Target, sucrose-6-phosphate hydrolase from Hydrogenibacillus schlegelii: MAVTRGDRLEIDLTFDVARSTAHRFGIDVRASSNRRERTRLLYDRRARRFRFDRSRSGIVGGVREVSLSAERLRLHLFIDRSSVELFVNDGERSFTARVYPDPGSDGVLIFAEGGAVVVESMRVWRLKNIWAGMLH

Starting nanobody, numbered sequentially along the chain: QVQLVESGGGLVQAGDSLRLSCAASGRTSSIYAMGWFRQAPGKERERVASIRLLTGRTDYADSVKGRFTISRDNAKRTLYLQMNTLKPEDTAVYYCAAIDFDRKGYWGQGTQVTVSS

Predicted complex (target, then binder):
């Protein structure tokens, strides 16, 4: 699994769902080293549902879930310490939430259950300056 | 593709207010952030203000904080910049900008703002 660290990241991750065999897969962000604490973004392929799971993201959090059928899953994340913005498939679904992890919980991990996941692309930036490429 | 057209520039005196508008058209549903930039003669283009369209979160250059307000009207696909307490150093061509989910950027043609002392 690709692994990086940071609490102020922009992540652009695309899964090839059609070529993946895993039943459930996604990305954990703001994860502790033992992964007991994390903010989990999960696609359940059998159920055709996407979850934004904050149940282990520090203080009290919840799970939000939507129906989603896709051959390609693009997750575009903006993490700024306690803030998470997520756009799924170019904004077809979107989520914003606060999370309250331990400051040292800055892990980023891809996971797969019941098979393999195919990552089409993943890019990560440490800075929030989304405009940098436009300013030459 | 996205097209951006600015309006509302002009000549004003120091201390005056102006409101700039930016009409967005085309495939605007793919845009996740918009902003205002400016370029004074002989200077590099700089960010003035930006807004995240999903959350409404705004960000401002230090030189305009407290004086300028970025806002939008989702129904009309229009971005605004309210510029209060204008100073001669705010003189520039002001550009509307947008960025889509593929990180492709779009610029308007610009509108001149001139602030005399």
């Amino acid at each position: 699994m690709a692994v990086t660290r940071g609490d102020r990241l922009e992540i652009d991750l695309t899964f090839d769902v059609a070529r993946s065999t895993a039943h459930r897969f996604g990305i954990d962000v703001r994860a502790s080293s033992n992964r007991r604490e994390r903010t989990r973004l999960l696609y359940d392929r059998r159920a055709r549902r996407f979850r934004f799971d904050r149940s282990r993201s520090g203080i009290v959090g919840g799970v939000r879930e939507v129906s989603l059928s896709a051959e390609r899953l693009r997750l575009h994340l903006f993490i700024d310490r306690s803030s998470v913005e997520l756009f799924v498939n170019d904004g077809e679904r979107s989520f914003t939430a606060r999370v309250y992890p331990d400051p040292g919980s800055d892990g980023v991990l891809i996971f797969a259950e019941g098979g393999a996941v195919v990552v089409e692309s993943m890019r990560v930036w440490r800075l929030k300056n989304i405009w940098a490429g436009m300013l030459h | 593709q996205v097209q951006l057209v600015e309006s509302g520039g002009g000549l004003v005196q120091a201390g005056d207010s102006l409101r700039l508008s930016c009409a967005a058209s085309g495939r605007t549903s793919s845009i996740y952030a918009m902003g205002w930039f400016r370029q004074a003669p002989g200077k590099e283009r700089e960010r003035v203000a930006s807004i995240r369209l999903l959350t409404g979160r705004t960000d401002y250059a230090d030189s305009v904080k407290g004086r300028f307000t970025i806002s939008r009207d989702n129904a009309k696909r229009t971005l605004y910049l309210q510029m209060n307490t204008l100073k001669p150093e705010d003189t520039a061509v002001y550009y509307c900008a947008a960025i889509d989910f593929d990180r492709k950027g779009y610029w308007g043609q610009g509108t001149q703002v001139t602030v005399s002392s």

Every structure and outcome here is a model's prediction, not a laboratory measurement.

## Candidate 1

Q: What do Met34→His, Arg57→Ser and Ala97→Gly together do to predicted affinity?

A: They leave it about unchanged, so the starting nanobody remains the working design. Binder positions 34 and 97 only graze the target, before and after. In CDR2, Ser57 gives up arginine's hydrogen bond to target Ser83 and salt bridge to Glu85, while framework Arg45 gains contact with target Leu135. The lost bonds may be dispensable, or their loss offset.

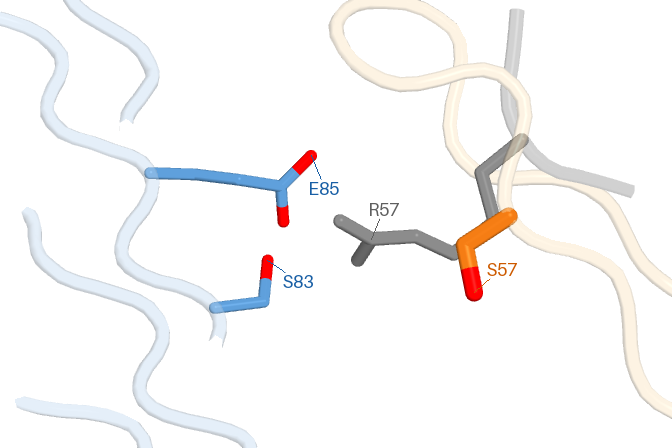
Arg57→Ser beside target Ser83 and Glu85, with the old side chain gray, the new one orange and target residues blue. These views use one predicted model apiece and draw its polar contacts as dashes; the text follows the consensus of the predictions, so the two can differ.

## Candidate 2

Q: Can you tell me whether Ser50→Ile, Thr55→Asp and Arg103→Val damage the interface?

A: Yes, predicted binding suffers, and the model cannot place this variant confidently. Aspartate puts negative charge where threonine hydrogen-bonds to target Glu85, valine cannot keep arginine's salt bridge to target Glu10, and isoleucine adds bulk beside target Trp131. Any could be responsible.

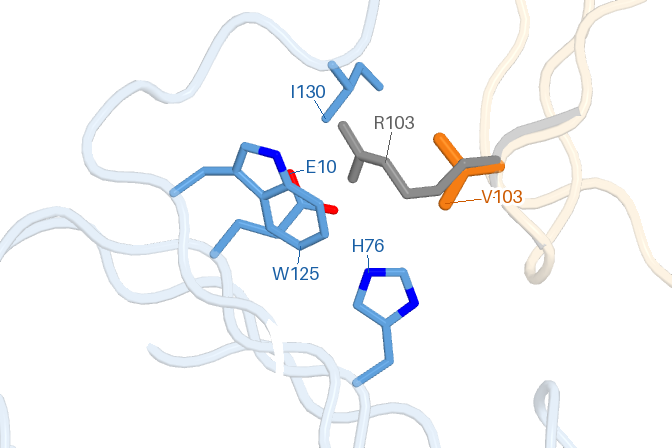
Arg103→Val laid onto the earlier design's pose, with target Glu10, His76, Trp125 and Ile130.

## Candidate 3

Q: Is Ala97→Pro something I'd regret ordering?

A: Not really; predicted binding is about the same, though the pose is uncertain. This alanine at the base of CDR3 only brushes target Trp131 and Met134, so there may be little to lose. The working design stands.

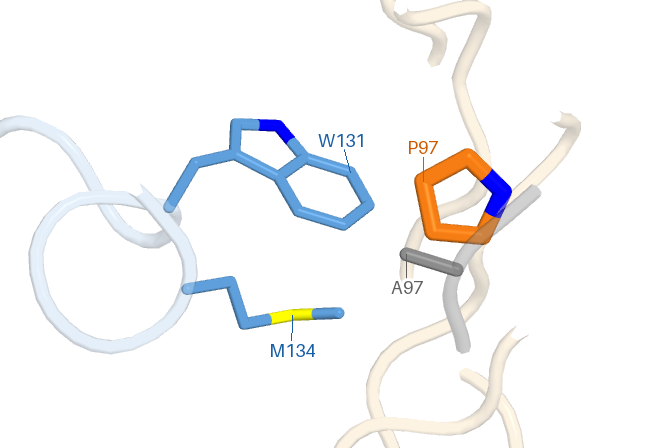
Ala97→Pro near target Trp131 and Met134.

## Candidate 4

Q: Tell me what Tyr32→Asp, Ser50→Glu and Asp102→Tyr do to affinity.

A: The prediction hardly moves, but it comes without a reliable pose, and nothing is kept. In the working design, CDR1's Tyr32 rests against target His76, Phe78, Phe87 and Ile130, Ser50 against target Trp131, and Asp102 pairs with target Arg74. Those contacts do not explain why such drastic substitutions come out level.

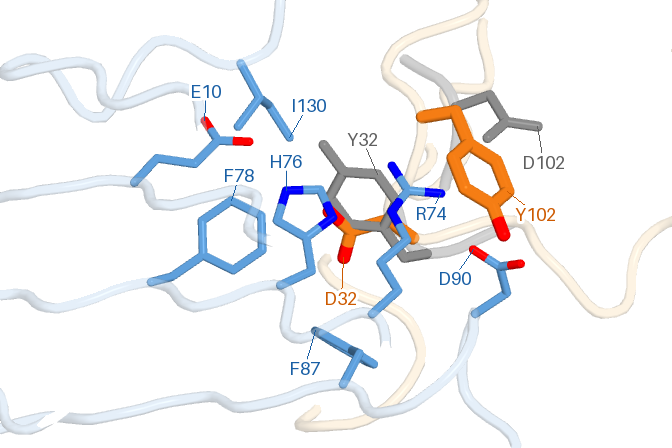
Tyr32→Asp and Asp102→Tyr laid onto the earlier design's pose, with target residues including Arg74, Phe78, Phe87 and Asp90.

## Candidate 5

Q: Do Ala97→Lys, Ile99→Leu and Arg103→Asn, all in CDR3, harm the interface?

A: Yes, binding is expected to weaken, and no dependable pose emerges. Lysine brings length and charge to the edge of a hydrophobic patch, while leucine reshapes the side chain lying against target Ile130, Trp131 and Met134. Asparagine lacks the charge for a salt bridge to target Glu10. Their effects cannot be separated.

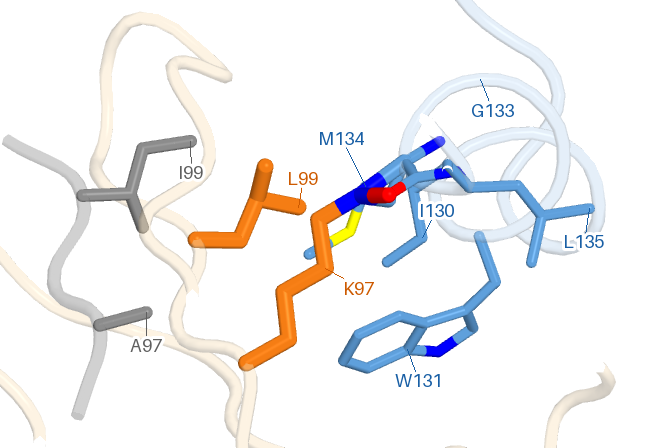
Ile99→Leu and Ala97→Lys beside target Ile130, Trp131, Met134 and Leu135.

## Candidate 6

Q: Would I regret ordering Gly35→Asn?

A: Probably; predicted binding gets worse, and the binder's placement becomes uncertain. This CDR1 glycine just reaches target Trp131. Having no side chain, it may leave room that the tryptophan or neighboring binder residues need.

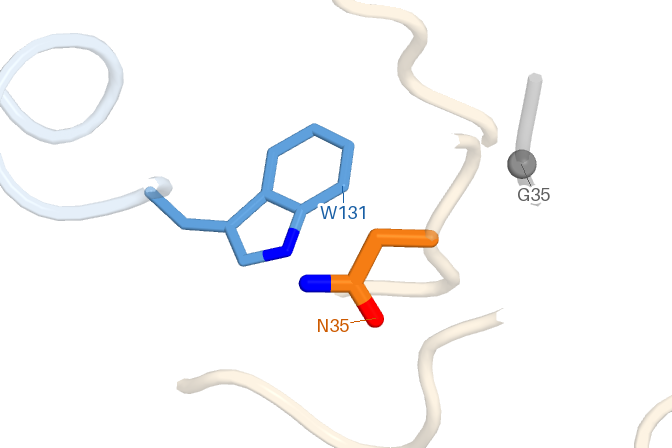
Gly35→Asn next to target Trp131.

## Candidate 7

Q: How does affinity respond to Ser50→Tyr, Phe101→Asp and Arg103→His?

A: It is predicted to fall, with no trustworthy pose. The binder's Phe101 lies against target Phe87, Asp90 and Gly91, so aspartate there swaps a hydrophobic ring for a charge that Asp90 could repel. Tyrosine may crowd target Trp131, and histidine is a shorter, mostly neutral partner for target Glu10. No single cause is isolated.

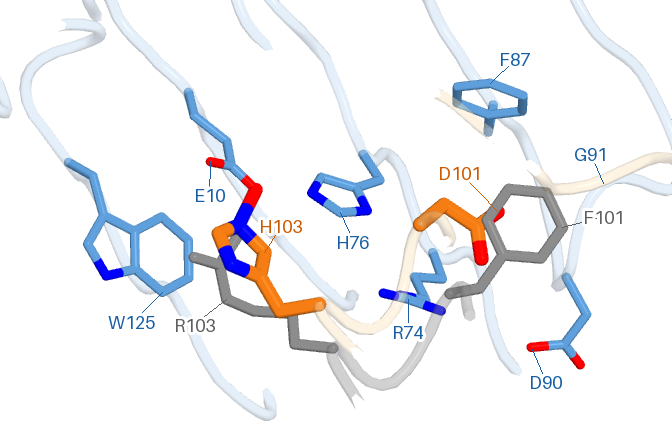
Phe101→Asp and Arg103→His with target residues including Glu10, Phe87, Asp90 and Trp125.

## Candidate 8

Q: Can you say whether Ala33→Leu damages the interface?

A: Binding likely holds, by the model's estimate. In CDR1, leucine keeps alanine's contact with target Trp131 and also reaches Ile130. The binder's Arg52 gains a salt bridge to target Asp80 but leaves target Phe78, and its Phe101 leaves target Gly91. Gains and losses seem to cancel, and alanine stays.

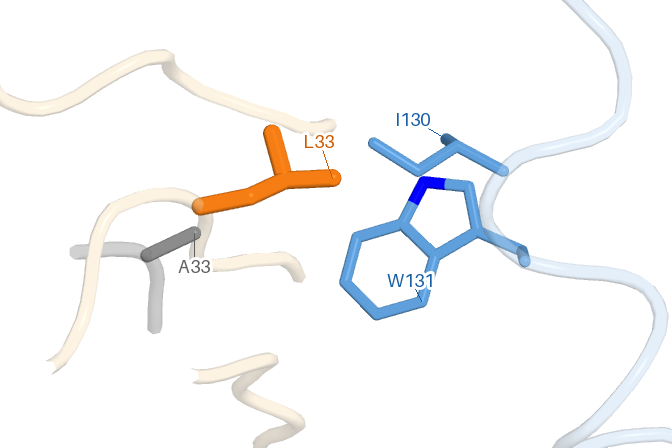
Ala33→Leu against target Ile130 and Trp131.

## Candidate 9

Q: Is Met34→Phe an order I'd regret?

A: Not especially; computed binding is roughly unchanged, although the pose is doubtful. Methionine makes only glancing contact with target Trp131, and this position usually points into a nanobody's core, which may explain the indifference. The working design stays.

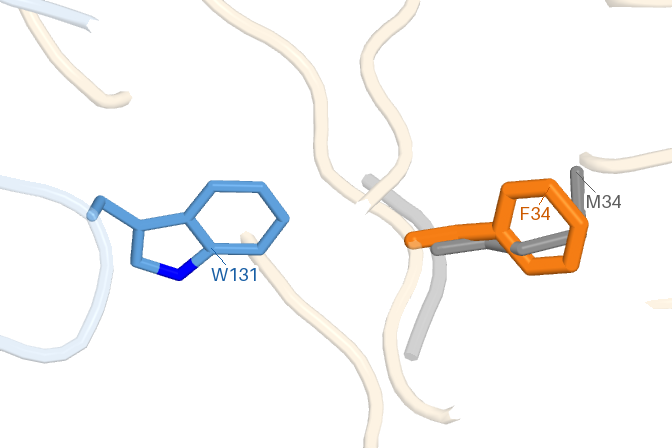
Met34→Phe near target Trp131.

## Candidate 10

Q: What do Met34→Trp, Ala97→Thr and Arg103→Trp do to modelled affinity?

A: They lower it, and the variant has no settled pose. Two substitutions enlarge residues that scarcely meet the target. The third removes the arginine that pairs with target Glu10 and leans on Trp125. Every candidate so far that replaces Arg103 fares worse, which suggests it matters, though it never changes alone.

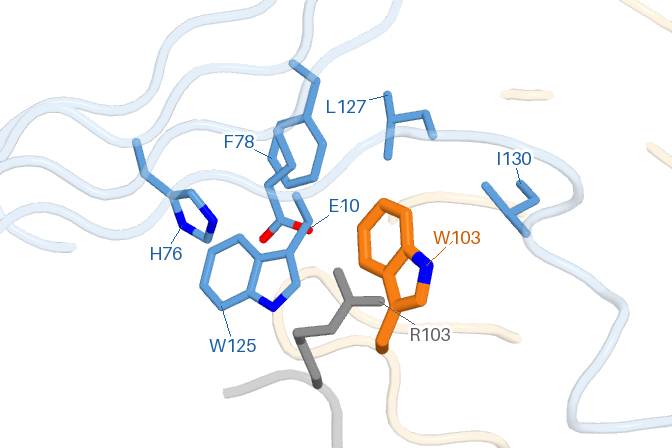
Arg103→Trp with target residues including Glu10, His76 and Trp125.

## Candidate 11

Q: Does Tyr106→Leu hurt the interface?

A: No, predicted binding holds steady. At this end of CDR3, tyrosine and leucine alike only skim target Met134, so the position probably contributes little. The substitution is not kept.

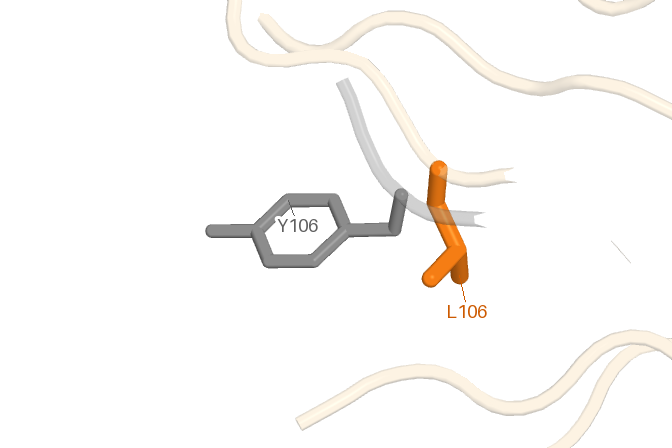
Tyr106→Leu, with no target residue close enough to be drawn.

## Candidate 12

Q: Is Thr55→Ser something I'd regret ordering?

A: No, it improves predicted binding and enters the working design. Serine keeps threonine's hydrogen bond and packing with target Glu85, and adds a hydrogen bond involving the backbone. The binder's neighboring Leu54 also gains contact with target Phe95. Shedding a methyl group while keeping the hydroxyl plausibly lets CDR2 settle closer to this target strand.

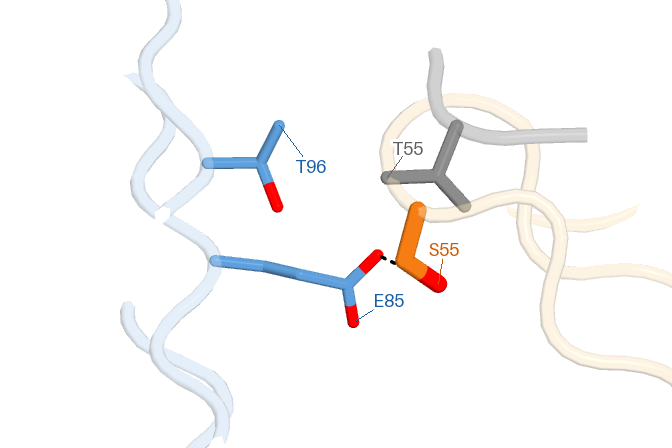
Thr55→Ser beside target Glu85 and Thr96.

## Candidate 13

Q: Tell me what Tyr32→Val, Met34→Phe and Leu54→Arg do to affinity.

A: They lower it in the prediction, leaving the pose unresolved. Valine offers less surface than tyrosine to target Phe78, Phe87 and Ile130. Arginine puts charge where leucine nestles against target Glu85, Phe87, Ser94, Phe95 and Thr96. Met34→Phe alone was about neutral earlier, so suspicion falls on the other two.

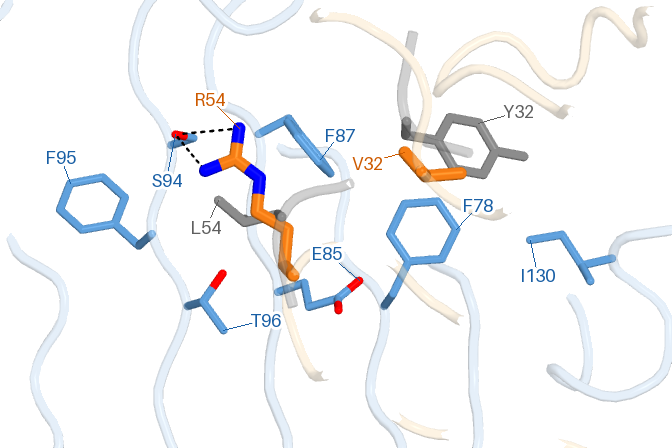
Leu54→Arg and Tyr32→Val with target residues including Phe78, Phe87, Thr96 and Ile130.

## Candidate 14

Q: Can you tell me whether Phe101→Ile damages the interface?

A: No, predicted binding benefits greatly, and isoleucine joins the working design. It keeps contact with target Arg74, His76 and Phe87, but trades Asp90 for Phe78. In CDR1, Ser29 now hydrogen-bonds to the backbone of target Asp90 and touches Gly91, and Ser30 meets target Asp90, while the binder's Leu54 loses target Phe95. The smaller, branched side chain appears to suit the aromatic patch and free the target's loop for CDR1.

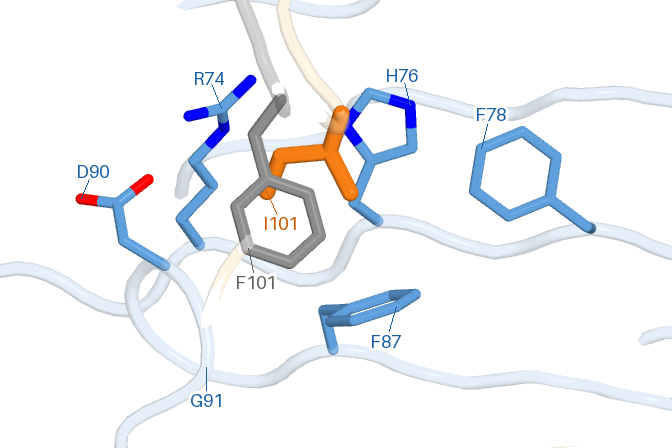
Phe101→Ile among target Arg74, His76, Phe78, Phe87, Asp90 and Gly91.

## Candidate 15

Q: Would I regret ordering Arg52→Asn?

A: Very probably; predicted binding gets far worse, and the model loses confidence in the pose. This CDR2 arginine forms a salt bridge with target Glu85, which short, neutral asparagine cannot reproduce. Because it changes alone, the case for keeping arginine is strong, most likely for its charge and reach.

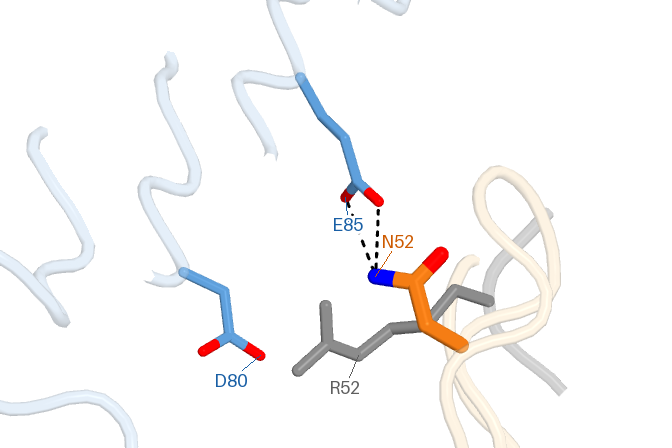
Arg52→Asn near target Asp80 and Glu85.

## Candidate 16

Q: What do Leu53→Val, Ile99→Arg and Asp102→Asn do to predicted affinity?

A: They raise it, and all three are carried forward. Binder position 53 has no stable target contact either way. Arg99 still lies against target Trp131 and Met134, and replaces packing on Ile130 with a hydrogen bond to its backbone. Asn102 exchanges a salt bridge to target Arg74 for a hydrogen bond, shedding a negative charge near target Asp12 and Asp90, which may relieve repulsion.

Elsewhere, the binder's Ile101 gains a backbone hydrogen bond to target Arg74, its Arg52 adds packing on target Glu85, and its Ser30 loses target Asp90. No one substitution can claim the improvement.

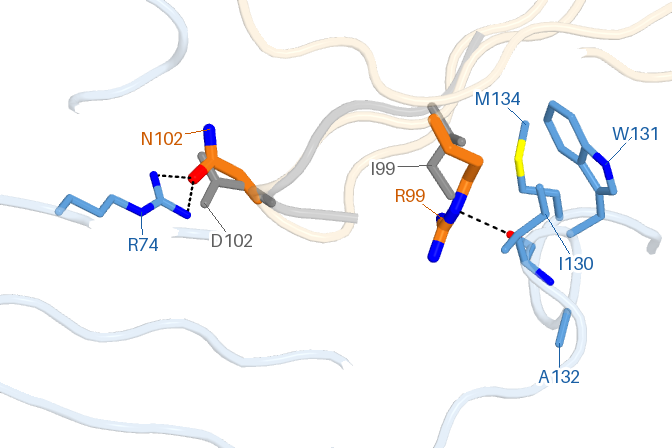
Ile99→Arg and Asp102→Asn with target Arg74, Ile130, Trp131, Ala132 and Met134.

## The best design

Candidate 16 is the best overall, carrying Leu53→Val, Thr55→Ser, Ile99→Arg, Phe101→Ile and Asp102→Asn. It is predicted to bind far better than the starting nanobody, with a confidently modelled interface.

Its sequence: QVQLVESGGGLVQAGDSLRLSCAASGRTSSIYAMGWFRQAPGKERERVASIRVLSGRTDYADSVKGRFTISRDNAKRTLYLQMNTLKPEDTAVYYCAARDINRKGYWGQGTQVTVSS

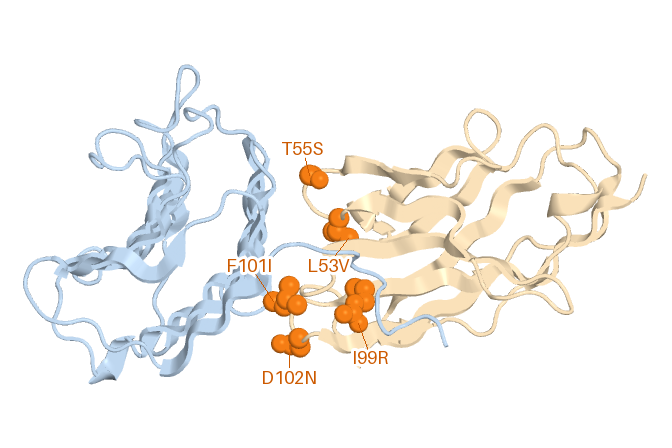
The whole final complex, with the target pale blue, the binder pale orange and side chains that differ from the start as orange spheres.

## What this target wants

Around target Glu85, the predictions favor arginine at binder position 52 and a small hydroxyl side chain at 55. On the aromatic patch of target His76, Phe78 and Phe87, they favor isoleucine over phenylalanine at binder position 101, with Tyr32 and Leu54 packing alongside. These preferences at 52, 55 and 101 each rest on a single substitution.

The target's Ile130, Trp131, Met134 and Leu135 form another hydrophobic surface, met by the binder's Ala33, Phe37, Ser50, Arg99 and Trp107. Here the predictions favor leaving glycine at binder position 35. On weaker evidence from combined substitutions, they favor a long hydrogen-bond donor at 99, a neutral amide at 102, and arginine at 103 facing target Glu10 and Trp125.

They disfavor losing the binder's Arg52 or filling the space at its Gly35 and, more tentatively, putting negative charge near target Glu85 or Asp90. Extra contacts alone, as with Ala33→Leu, bring no predicted gain.